Engineer: The target is the DRBM domain of Bifidobacterium longum ribonuclease 3: LDWKTSLTVKAHGLGKEEPVYHMEVSGPEYAQIFTARVSLGENGDIIGIGKGSSKRKAQLAAAEAGWKSLDS

The starting antibody Fv, with heavy (HC) and light (LC) chains each numbered sequentially, is: VH: QVQLQQWGAGLLKPSETLSLTCAVYGGSVNRYSWSWIRQPPGKGLEWIGEIFDSGSTNYNPSLKSRVTISVDTSKNQFSLKLSSVTAADTAVYYCARLVLTAELDGLDNWGQGTLVTVSS VL: DVVMTQSPLSLPVTPGEPASISCRSSQSLVDDNGNNVLDWYLQKPGQSPQLLIYLASNRFSGVPDRFSGSGSGTDFTLKISRVEAEDVGVYYCMQMFESPDTFGQGTKVEIK

Predicted starting complex, target first:
């Protein structure tokens, strides 16, 4: 399973809302940096932050961080 | 379900600024990400750019500084401006919702399209 | 830019028969978790594009089972197991793996 799916499964197992990803991009066109922040539900606190060279890479990193931050 | 309705001026002269608006129904404009795509007559689709829920934007380098995508939260709308148009900018322009989740990834909802013609 | 190349560009089909559309990317679309970051869209005559398949093989909500996506790396295929009249239109593959997002040229499917 990828980290986005793994985080969704863990959140559901804890009775939490679906993960929501918040994107931003920075840096020059030849070296863009995507930052993703993930929360459980639209109004939840940020539980993970990740960066990458693409939207999806940043989201996977955020999901991994979020997964690790959710200890039951 | 989110629904998108778009509008704007359909006929422009060279050097004018193209301006299109997309209204969002069934959801909040500031909670999702949005894209603009165009299709020249008889040709394929070209990605113009996107605006994320953060307000951060990402544009196709082929259009460079001519593109501005923005959000108006008070009207629940987002918009496209393309400056200094030429005949090459003649196309049907689409707005779309960008979704990147574990259960859905892609442009899952599109506006109806707006033909913009730039006179030669 | 990642170049997306579709074949065939025109595909006349007989209703009830299978159809297959190929899409190749100029670089790998595999992410760090092994997902293939490739979407398929259908644009029916006079309509806006609609999402069919995401991440190479996942059907979008409401898309019939006769549509399936497969492939990995740089080679992807969209199959329609039994073509129906409502399936006519132009099919596009699309990648969001590298910026800028890019589409294939389109494959026009029509009834012969």
């Amino acid at each position: 399973l990828d980290w986005k799916t793994s985080l969704t499964v863990k959140a559901h197992g804890l009775g939490k809302e679906e993960p929501v990803y918040h994107m931003e991009v920075s840096g020059p066109e030849y070296a863009q940096i995507f930052t993703a922040r993930v929360s459980l539900g639209e109004n939840g606190d940020i539980i993970g932050i990740g960066k990458g060279s693409s939207k999806r890479k940043a989201q996977l990193a955020a999901a991994e961080a979020g997964w690790k931050s959710l200890d039951s | 379900q989110v629904q998108l309705q778009q509008w704007g001026a359909g006929l422009l002269k060279p050097s004018e600024t193209l301006s299109l608006t997309c209204a969002v129904y069934g959801g909040s404009v500031n909670r999702y990400s949005w894209s603009w795509i165009r299709q020249p007559p008889g040709k394929g689709l070209e990605w113009i750019g996107e605006i994320f829920d953060s307000g951060s934007t990402n544009y196709n380098p082929s259009l460079k500084s001519r593109v501005t995508i923005s959000v108006d939260t008070s009207k629940n709308q987002f918009s496209l401006k393309l400056s200094s148009v030429t005949a090459a900018d003649t196309a049907v322009y689409y707005c779309a919702r960008l979704v990147l989740t574990a259960e859905l990834d892609g442009l899952d909802n599109w506006g109806q399209g707006t033909l913009v013609t730039v006179s030669s | 830019d990642v170049v997306m190349t579709q074949s065939p560009l025109s595909l006349p089909v007989t209703p009830g028969e299978p159809a297959s559309i190929s899409c190749r990317s100029s670089q790998s679309l595999v992410d760090d978790n092994g997902n293939n970051v490739l979407d398929w869209y259908l644009q029916k005559p006079g309509q806006s594009p609609q999402l069919l398949i995401y991440l190479a093989s996942n059907r979008f909500s409401g898309v019939p089972d006769r549509f399936s996506g497969s492939g990995s790396g740089t080679d992807f295929t969209l199959k329609i197991s039994r073509v129906e009249a409502e399936d006519v239109g132009v099919y596009y593959c699309m990648q969001m793996f590298e910026s800028p997002d890019t589409f294939g040229q389109g494959t026009k499917v029509e009834i012969k």

Analyst: Every structure and outcome here is a computed prediction, with nothing measured at the bench.

Engineer: After HC Phe52 to Leu and LC Phe97 to Tyr, does the binder attach better?

Analyst: Yes, it is predicted to attach better. In CDR-H2, Leu52 still lies against target Met23, Val25 and Phe34, trading Lys55 for Glu24. In CDR-L3, Tyr97 stays on target Lys57 and adds a backbone hydrogen bond to target Ser54. Either swap could be responsible, and both enter the parent sequence.

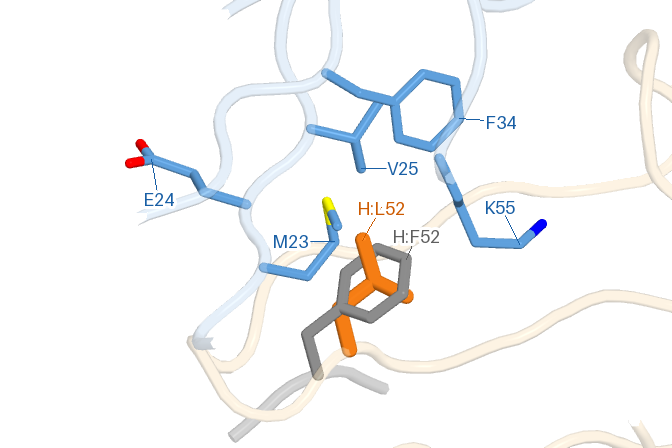
HC Phe52 to Leu, with the old side chain gray, the new one orange, and target Met23, Glu24, Val25, Phe34 and Lys55 blue. Each close-up shows one of several predicted models, with close polar atoms joined by dashes; a bond that most other predictions lack is treated as absent in the text.

Engineer: Do HC Thr101 to Val and Asp105 to Trp sacrifice binding strength?

Analyst: Yes, predicted strength falls sharply. In CDR-H3, Thr101 only grazes the target, but Asp105 forms salt bridges with target Lys4 and Arg56. The variant cannot be placed reliably, so blaming the lost charge is an inference.

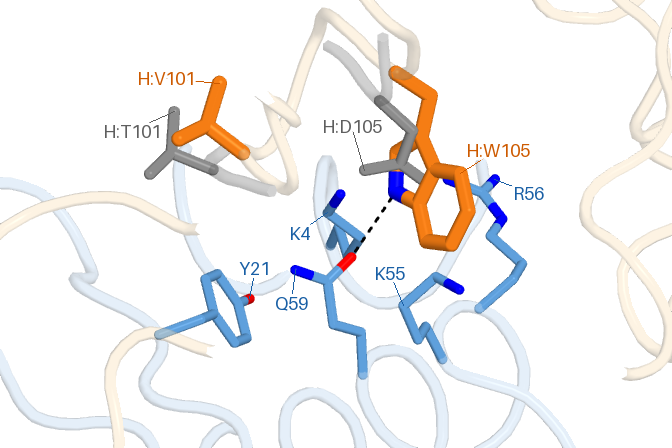
HC Asp105 to Trp and Thr101 to Val, near target Lys4, Arg56 and Gln59.

Engineer: How do LC Asp31 to Asn and Asn35 to Ile affect binding?

Analyst: Negatively, and the predicted loss is large. In CDR-L1, Asn31 still touches target Leu60 but forfeits the salt bridge to Arg56, while Ile35 touches target Asp2 without the former hydrogen bond. Contact alone seems a poor substitute for these polar pairings.

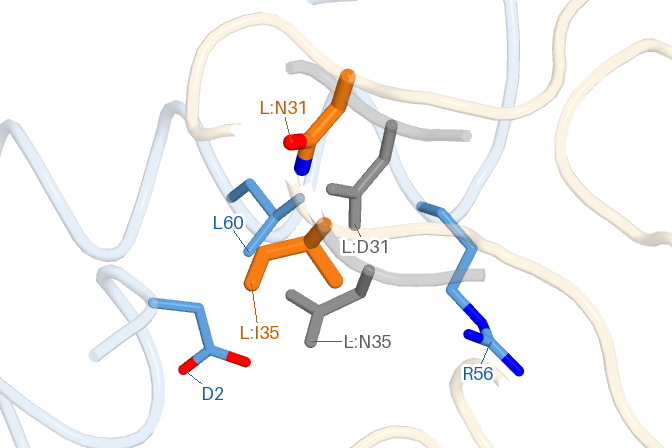
LC Asp31 to Asn and Asn35 to Ile, near target Asp2, Arg56 and Leu60.

Engineer: Is the effect of HC Leu52 to Phe, Asp53 to Pro and Ser54 to Arg on affinity positive, negative or null?

Analyst: Strongly negative, as modelled. Phe52 regains target Lys55, but the hydrogen bonds from HC Asp53 to target His22, and from HC Asp53 and Ser54 to the target Met23 backbone, disappear. Those small polar residues probably fasten the loop to the target strand.

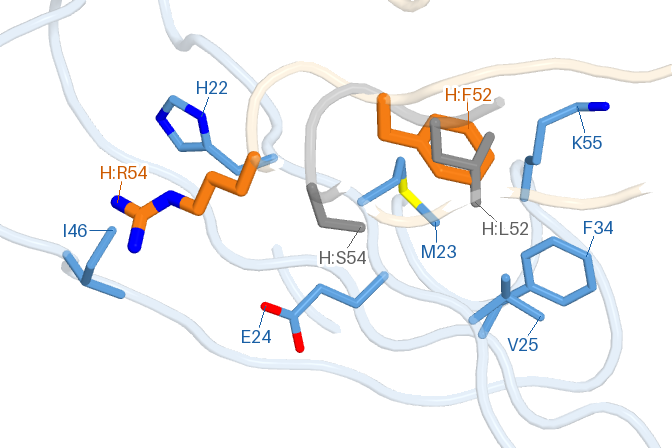
HC Leu52 to Phe and Ser54 to Arg, near target His22, Met23 and Phe34.

Engineer: With HC Leu52 to Phe, Leu100 to Met and Glu103 to Asp, does it attach better?

Analyst: Yes, predicted attachment improves, and this becomes the parent sequence. Phe52 again reaches target Lys55. Flexible Met100 leaves target Met23 to lie along Lys55, Arg56 and Gln59, keeping the backbone hydrogen bond to Gln59. HC position 103 makes no lasting contact either way. No single swap can take the credit.

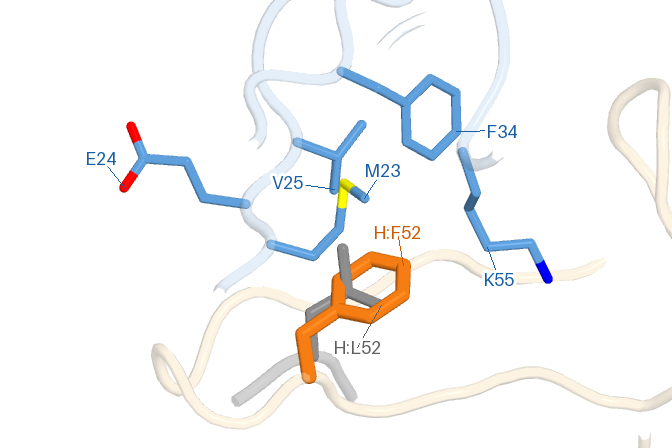
HC Leu52 to Phe, near target Met23, Val25, Phe34 and Lys55.

Engineer: Do HC Leu98 to Ile, HC Asp105 to Ser and LC Asp101 to Asn sacrifice strength?

Analyst: Yes, much of the predicted strength goes. HC Leu98 has little contact to lose, but removing the aspartates breaks salt bridges to target Lys4, Arg56 and Lys55. Neutral polar groups apparently cannot satisfy this basic patch.

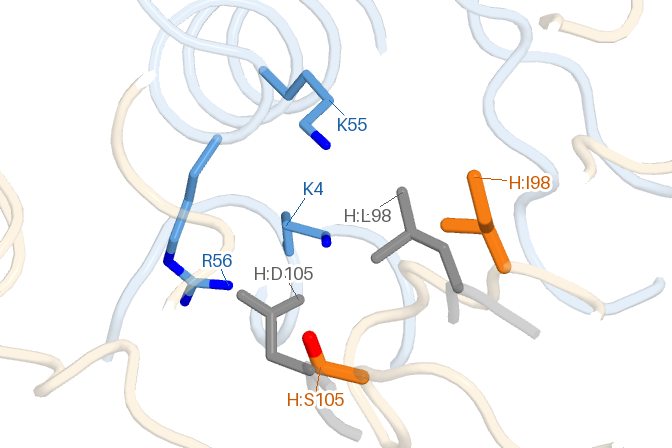
HC Asp105 to Ser and Leu98 to Ile, near target Lys4, Lys55 and Arg56.

Engineer: What is the effect of HC Phe52 to Ile, HC Met100 to Gln and LC Asp101 to Thr?

Analyst: Negative, by a wide computed margin. Ile52 misses target Phe34, Gln100 hydrogen-bonds to target Gln59 but leaves Arg56, and LC Thr101 loses the salt bridge to target Lys55. HC Asp53 also releases target His22, so the damage may be shared.

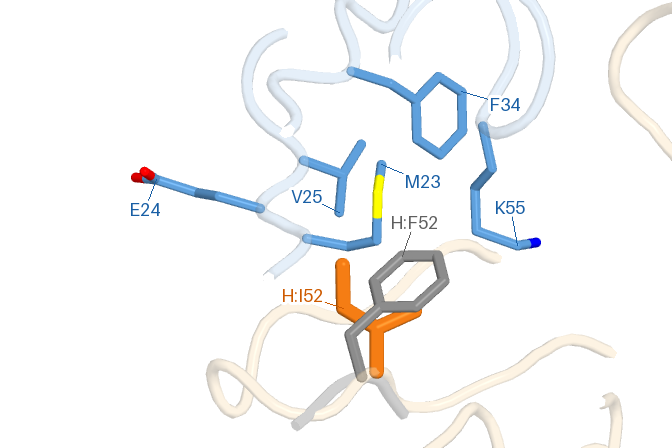
HC Phe52 to Ile, near target Met23, Val25 and Phe34.

Engineer: Are LC Asn35 to Lys, Glu98 to Tyr and Ser99 to Phe positive, negative or null for affinity?

Analyst: Roughly null in the prediction, so the parent sequence stays. Hydrogen bonds to target Asp2 and Gln32 give way to packing by Lys35 and Phe99, and LC Glu98's salt bridge to target Lys57 goes. New bonds elsewhere, including one between the HC Met100 and target Tyr21 backbones, may compensate.

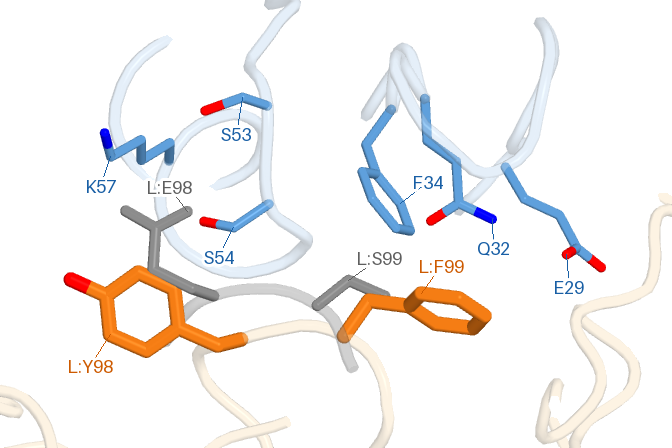
LC Ser99 to Phe and Glu98 to Tyr, near target Gln32, Phe34 and Lys57.

Engineer: Does it attach better after HC Ser56 to Asn, Asn58 to Ser and Met100 to Ala?

Analyst: No, it is expected to attach far less well. Asn56 and Ser58 preserve the hydrogen bonds to target Val25 and Gln32. Ala100, however, gives up methionine's packing along target Lys55, Arg56 and Gln59, making that shortening the likeliest cause.

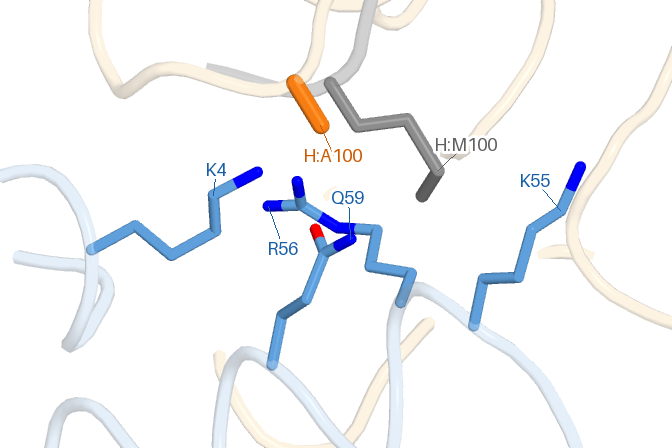
HC Met100 to Ala, near target Lys55, Arg56 and Gln59.

Engineer: Is strength sacrificed by HC Phe52 to Met, HC Ser56 to Glu and LC Asn35 to Glu?

Analyst: Yes, modelled strength drops. Met52 keeps the hydrophobic contacts but loses target Lys55. Glu56 sits beside target Glu24, and Glu35 beside target Asp2, no longer hydrogen-bonded to it. Both new acids face like charges, which probably repel them.

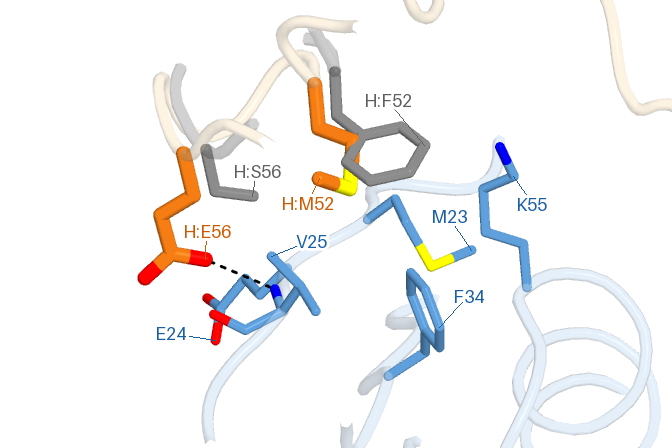
HC Phe52 to Met and Ser56 to Glu, near target Glu24, Val25 and Lys55.

Engineer: What is the effect of HC Asp53 to Ser, HC Ala102 to Glu and LC Asn33 to Trp?

Analyst: Negative, as predicted. Glu102 reaches beyond target Lys4 to Thr5 and Thr8, and Trp33 spreads over target Leu1, Asp2, Trp3 and Leu60. Yet Ser53 loses the hydrogen bonds to target His22 and Met23, and Trp33 the one to target Trp3. The extra packing seems not to repay them.

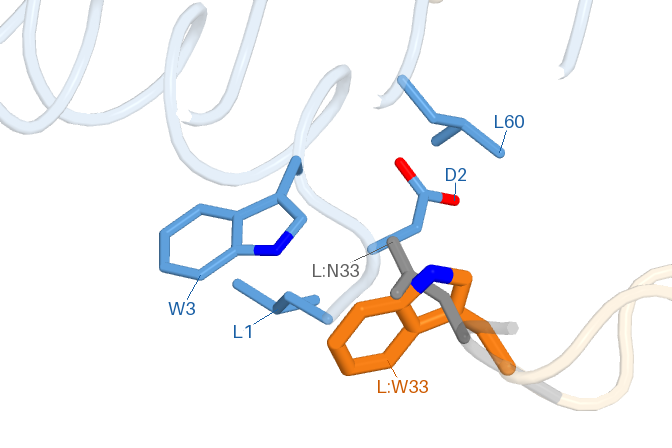
LC Asn33 to Trp, near target Leu1, Asp2, Trp3 and Leu60.

Engineer: Is the affinity change from HC Arg31 to Asp, HC Ser33 to Phe and LC Asn33 to Ser positive, negative or null?

Analyst: Positive in the prediction, and all three join the parent sequence. HC Phe33 settles against target Met23, where serine had no stable contact. That hydrophobic gain plausibly outweighs two apparent costs: HC Asp31 turns a salt bridge with target Glu42 into a like-charge pairing, and LC Ser33 drops the bond to the target Trp3 backbone.

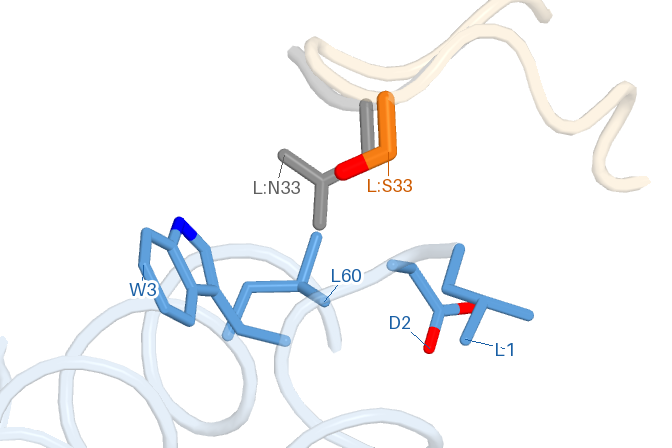
LC Asn33 to Ser, near target Asp2 and Trp3.

Engineer: Do HC Phe33 to Asn and LC Asp101 to Tyr make it attach better?

Analyst: No, it attaches less well in the model. HC Asn33 leaves target Met23, and Tyr101 replaces the salt bridge to target Lys55 with a hydrogen bond and packing. HC Phe52 also slips off target Val25 and Phe34, suggesting a loosened hydrophobic patch.

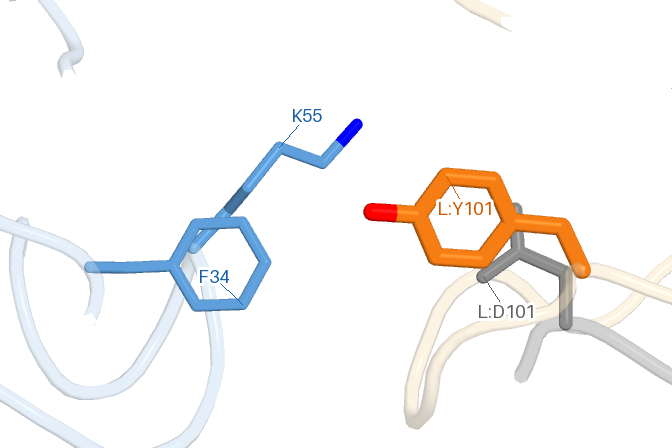
LC Asp101 to Tyr, near target Phe34 and Lys55.

Engineer: Do HC Asp53 to Pro, HC Ser54 to Arg and LC Tyr97 to Leu cost strength?

Analyst: Yes, computed strength declines. Arg54 finds a hydrogen bond to target His22, but both HC positions lose their bonds to the target Met23 backbone, again suggesting that this grip matters. Leu97 keeps its backbone bond to target Ser54 but no longer touches Arg56.

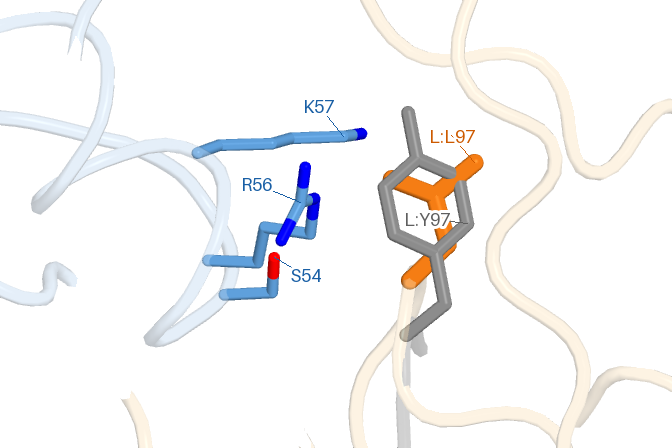
LC Tyr97 to Leu, near target Ser54, Arg56 and Lys57.

Engineer: Briefly, what is the effect of HC Asp105 to Tyr and LC Asp101 to Ser?

Analyst: Negative, with a large predicted drop. Both replacements merely brush the target, the salt bridges to its Lys4, Lys55 and Arg56 vanish, and HC Met100 loses packing on target Arg56 and Gln59. Variants with small and large neutral residues at HC 105 all suffer, which points to charge.

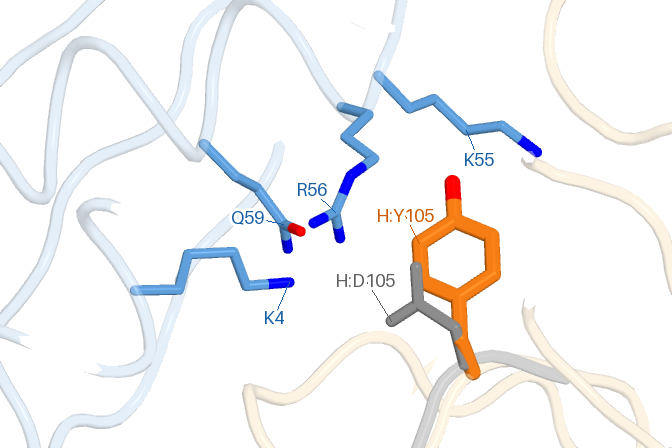
HC Asp105 to Tyr, near target Lys4, Lys55 and Arg56.

Engineer: Are HC Asp31 to Ile, Asn58 to Leu and Leu98 to Gly positive, negative or null?

Analyst: About null for predicted affinity, so the parent sequence stands. Ile31 removes the like charge and rests on target Val20 and Glu42. Leu58 exchanges a hydrogen bond to target Gln32 for contact with Val25, while Gly98 abandons target Lys55. Gains and losses may cancel.

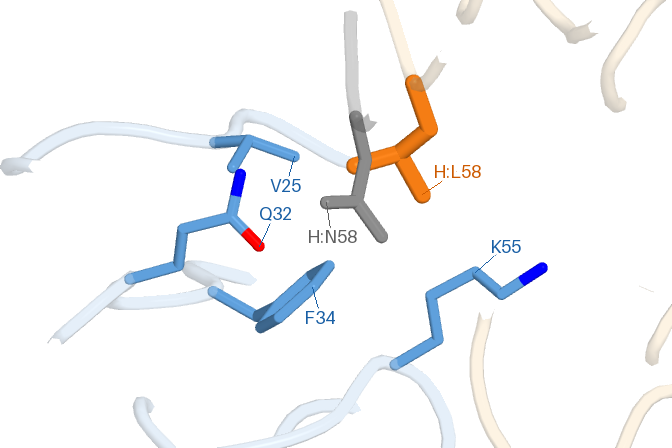
HC Asn58 to Leu, near target Val25, Gln32 and Phe34.

Engineer: Is attachment better with HC Phe33 to Ile and Glu50 to Asn?

Analyst: No, it is predicted to be weaker. Ile33, though hydrophobic, hardly reaches target Met23, and Asn50 cannot keep the salt bridge to target Lys55. HC Asp105 also loses target Lys4. Either swap could be responsible.

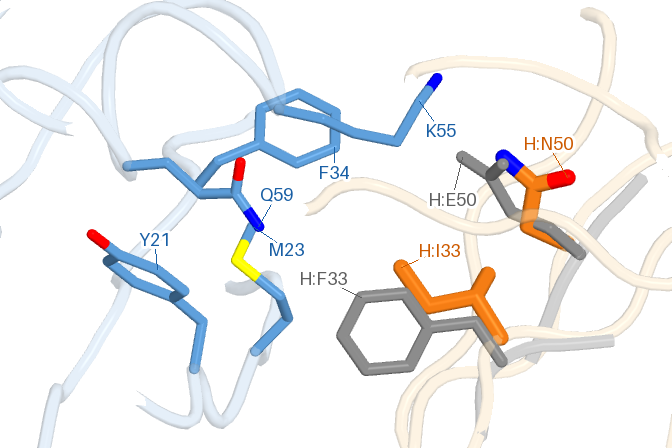
HC Phe33 to Ile and Glu50 to Asn, near target Met23 and Lys55.

Engineer: Do HC Met100 to Gly, LC Ser33 to Asp and LC Asn35 to Glu sacrifice strength?

Analyst: Yes, heavily, by the prediction. Gly100 has no side chain to cover target Lys55, Arg56 and Gln59, and Glu35 replaces a hydrogen bond to target Asp2 with a like charge. Asp33 gains a bond to the target Trp3 backbone, apparently too little to compensate.

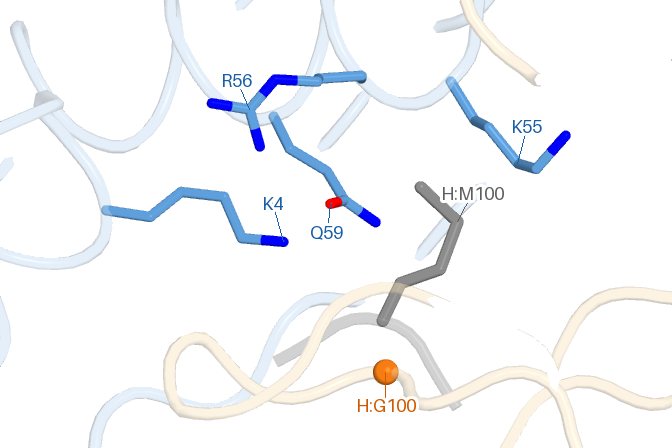
HC Met100 to Gly, near target Lys55, Arg56 and Gln59.

Engineer: Which design is best overall?

Analyst: The current parent sequence, predicted to bind far better than the start. It carries HC Arg31 to Asp, Ser33 to Phe, Leu100 to Met and Glu103 to Asp, plus LC Asn33 to Ser and Phe97 to Tyr: VH: QVQLQQWGAGLLKPSETLSLTCAVYGGSVNDYFWSWIRQPPGKGLEWIGEIFDSGSTNYNPSLKSRVTISVDTSKNQFSLKLSSVTAADTAVYYCARLVMTADLDGLDNWGQGTLVTVSS VL: DVVMTQSPLSLPVTPGEPASISCRSSQSLVDDSGNNVLDWYLQKPGQSPQLLIYLASNRFSGVPDRFSGSGSGTDFTLKISRVEAEDVGVYYCMQMYESPDTFGQGTKVEIK

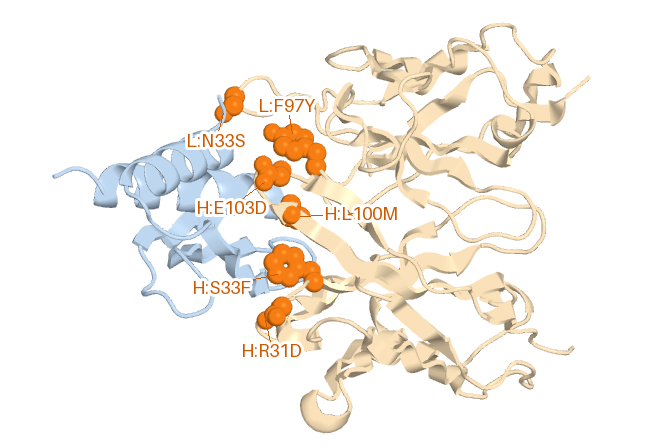
The final complex, with the target pale blue, the binder pale orange and side chains that differ from the start as orange spheres.

Engineer: What does this target want from a binder?

Analyst: The predictions favor acids facing its basic helical patch: HC Asp105 for target Lys4 and Arg56, LC Asp31 for target Arg56, and HC Glu50 and LC Asp101 for target Lys55. They also favor a long hydrophobic side chain at HC 100, with LC Tyr97 against target Arg56 and Lys57.

Along the target strand, they favor Phe at HC 33 and Phe or Leu at HC 52 over target Met23, with HC Asp53 and Ser54 bonding to its backbone.

Because the swaps come in groups, individual roles remain inferred. Still, the predictions argue against neutralizing those acids, truncating HC 100, placing proline at HC 53, or putting glutamate at LC 35 or HC 56 beside target Asp2 or Glu24.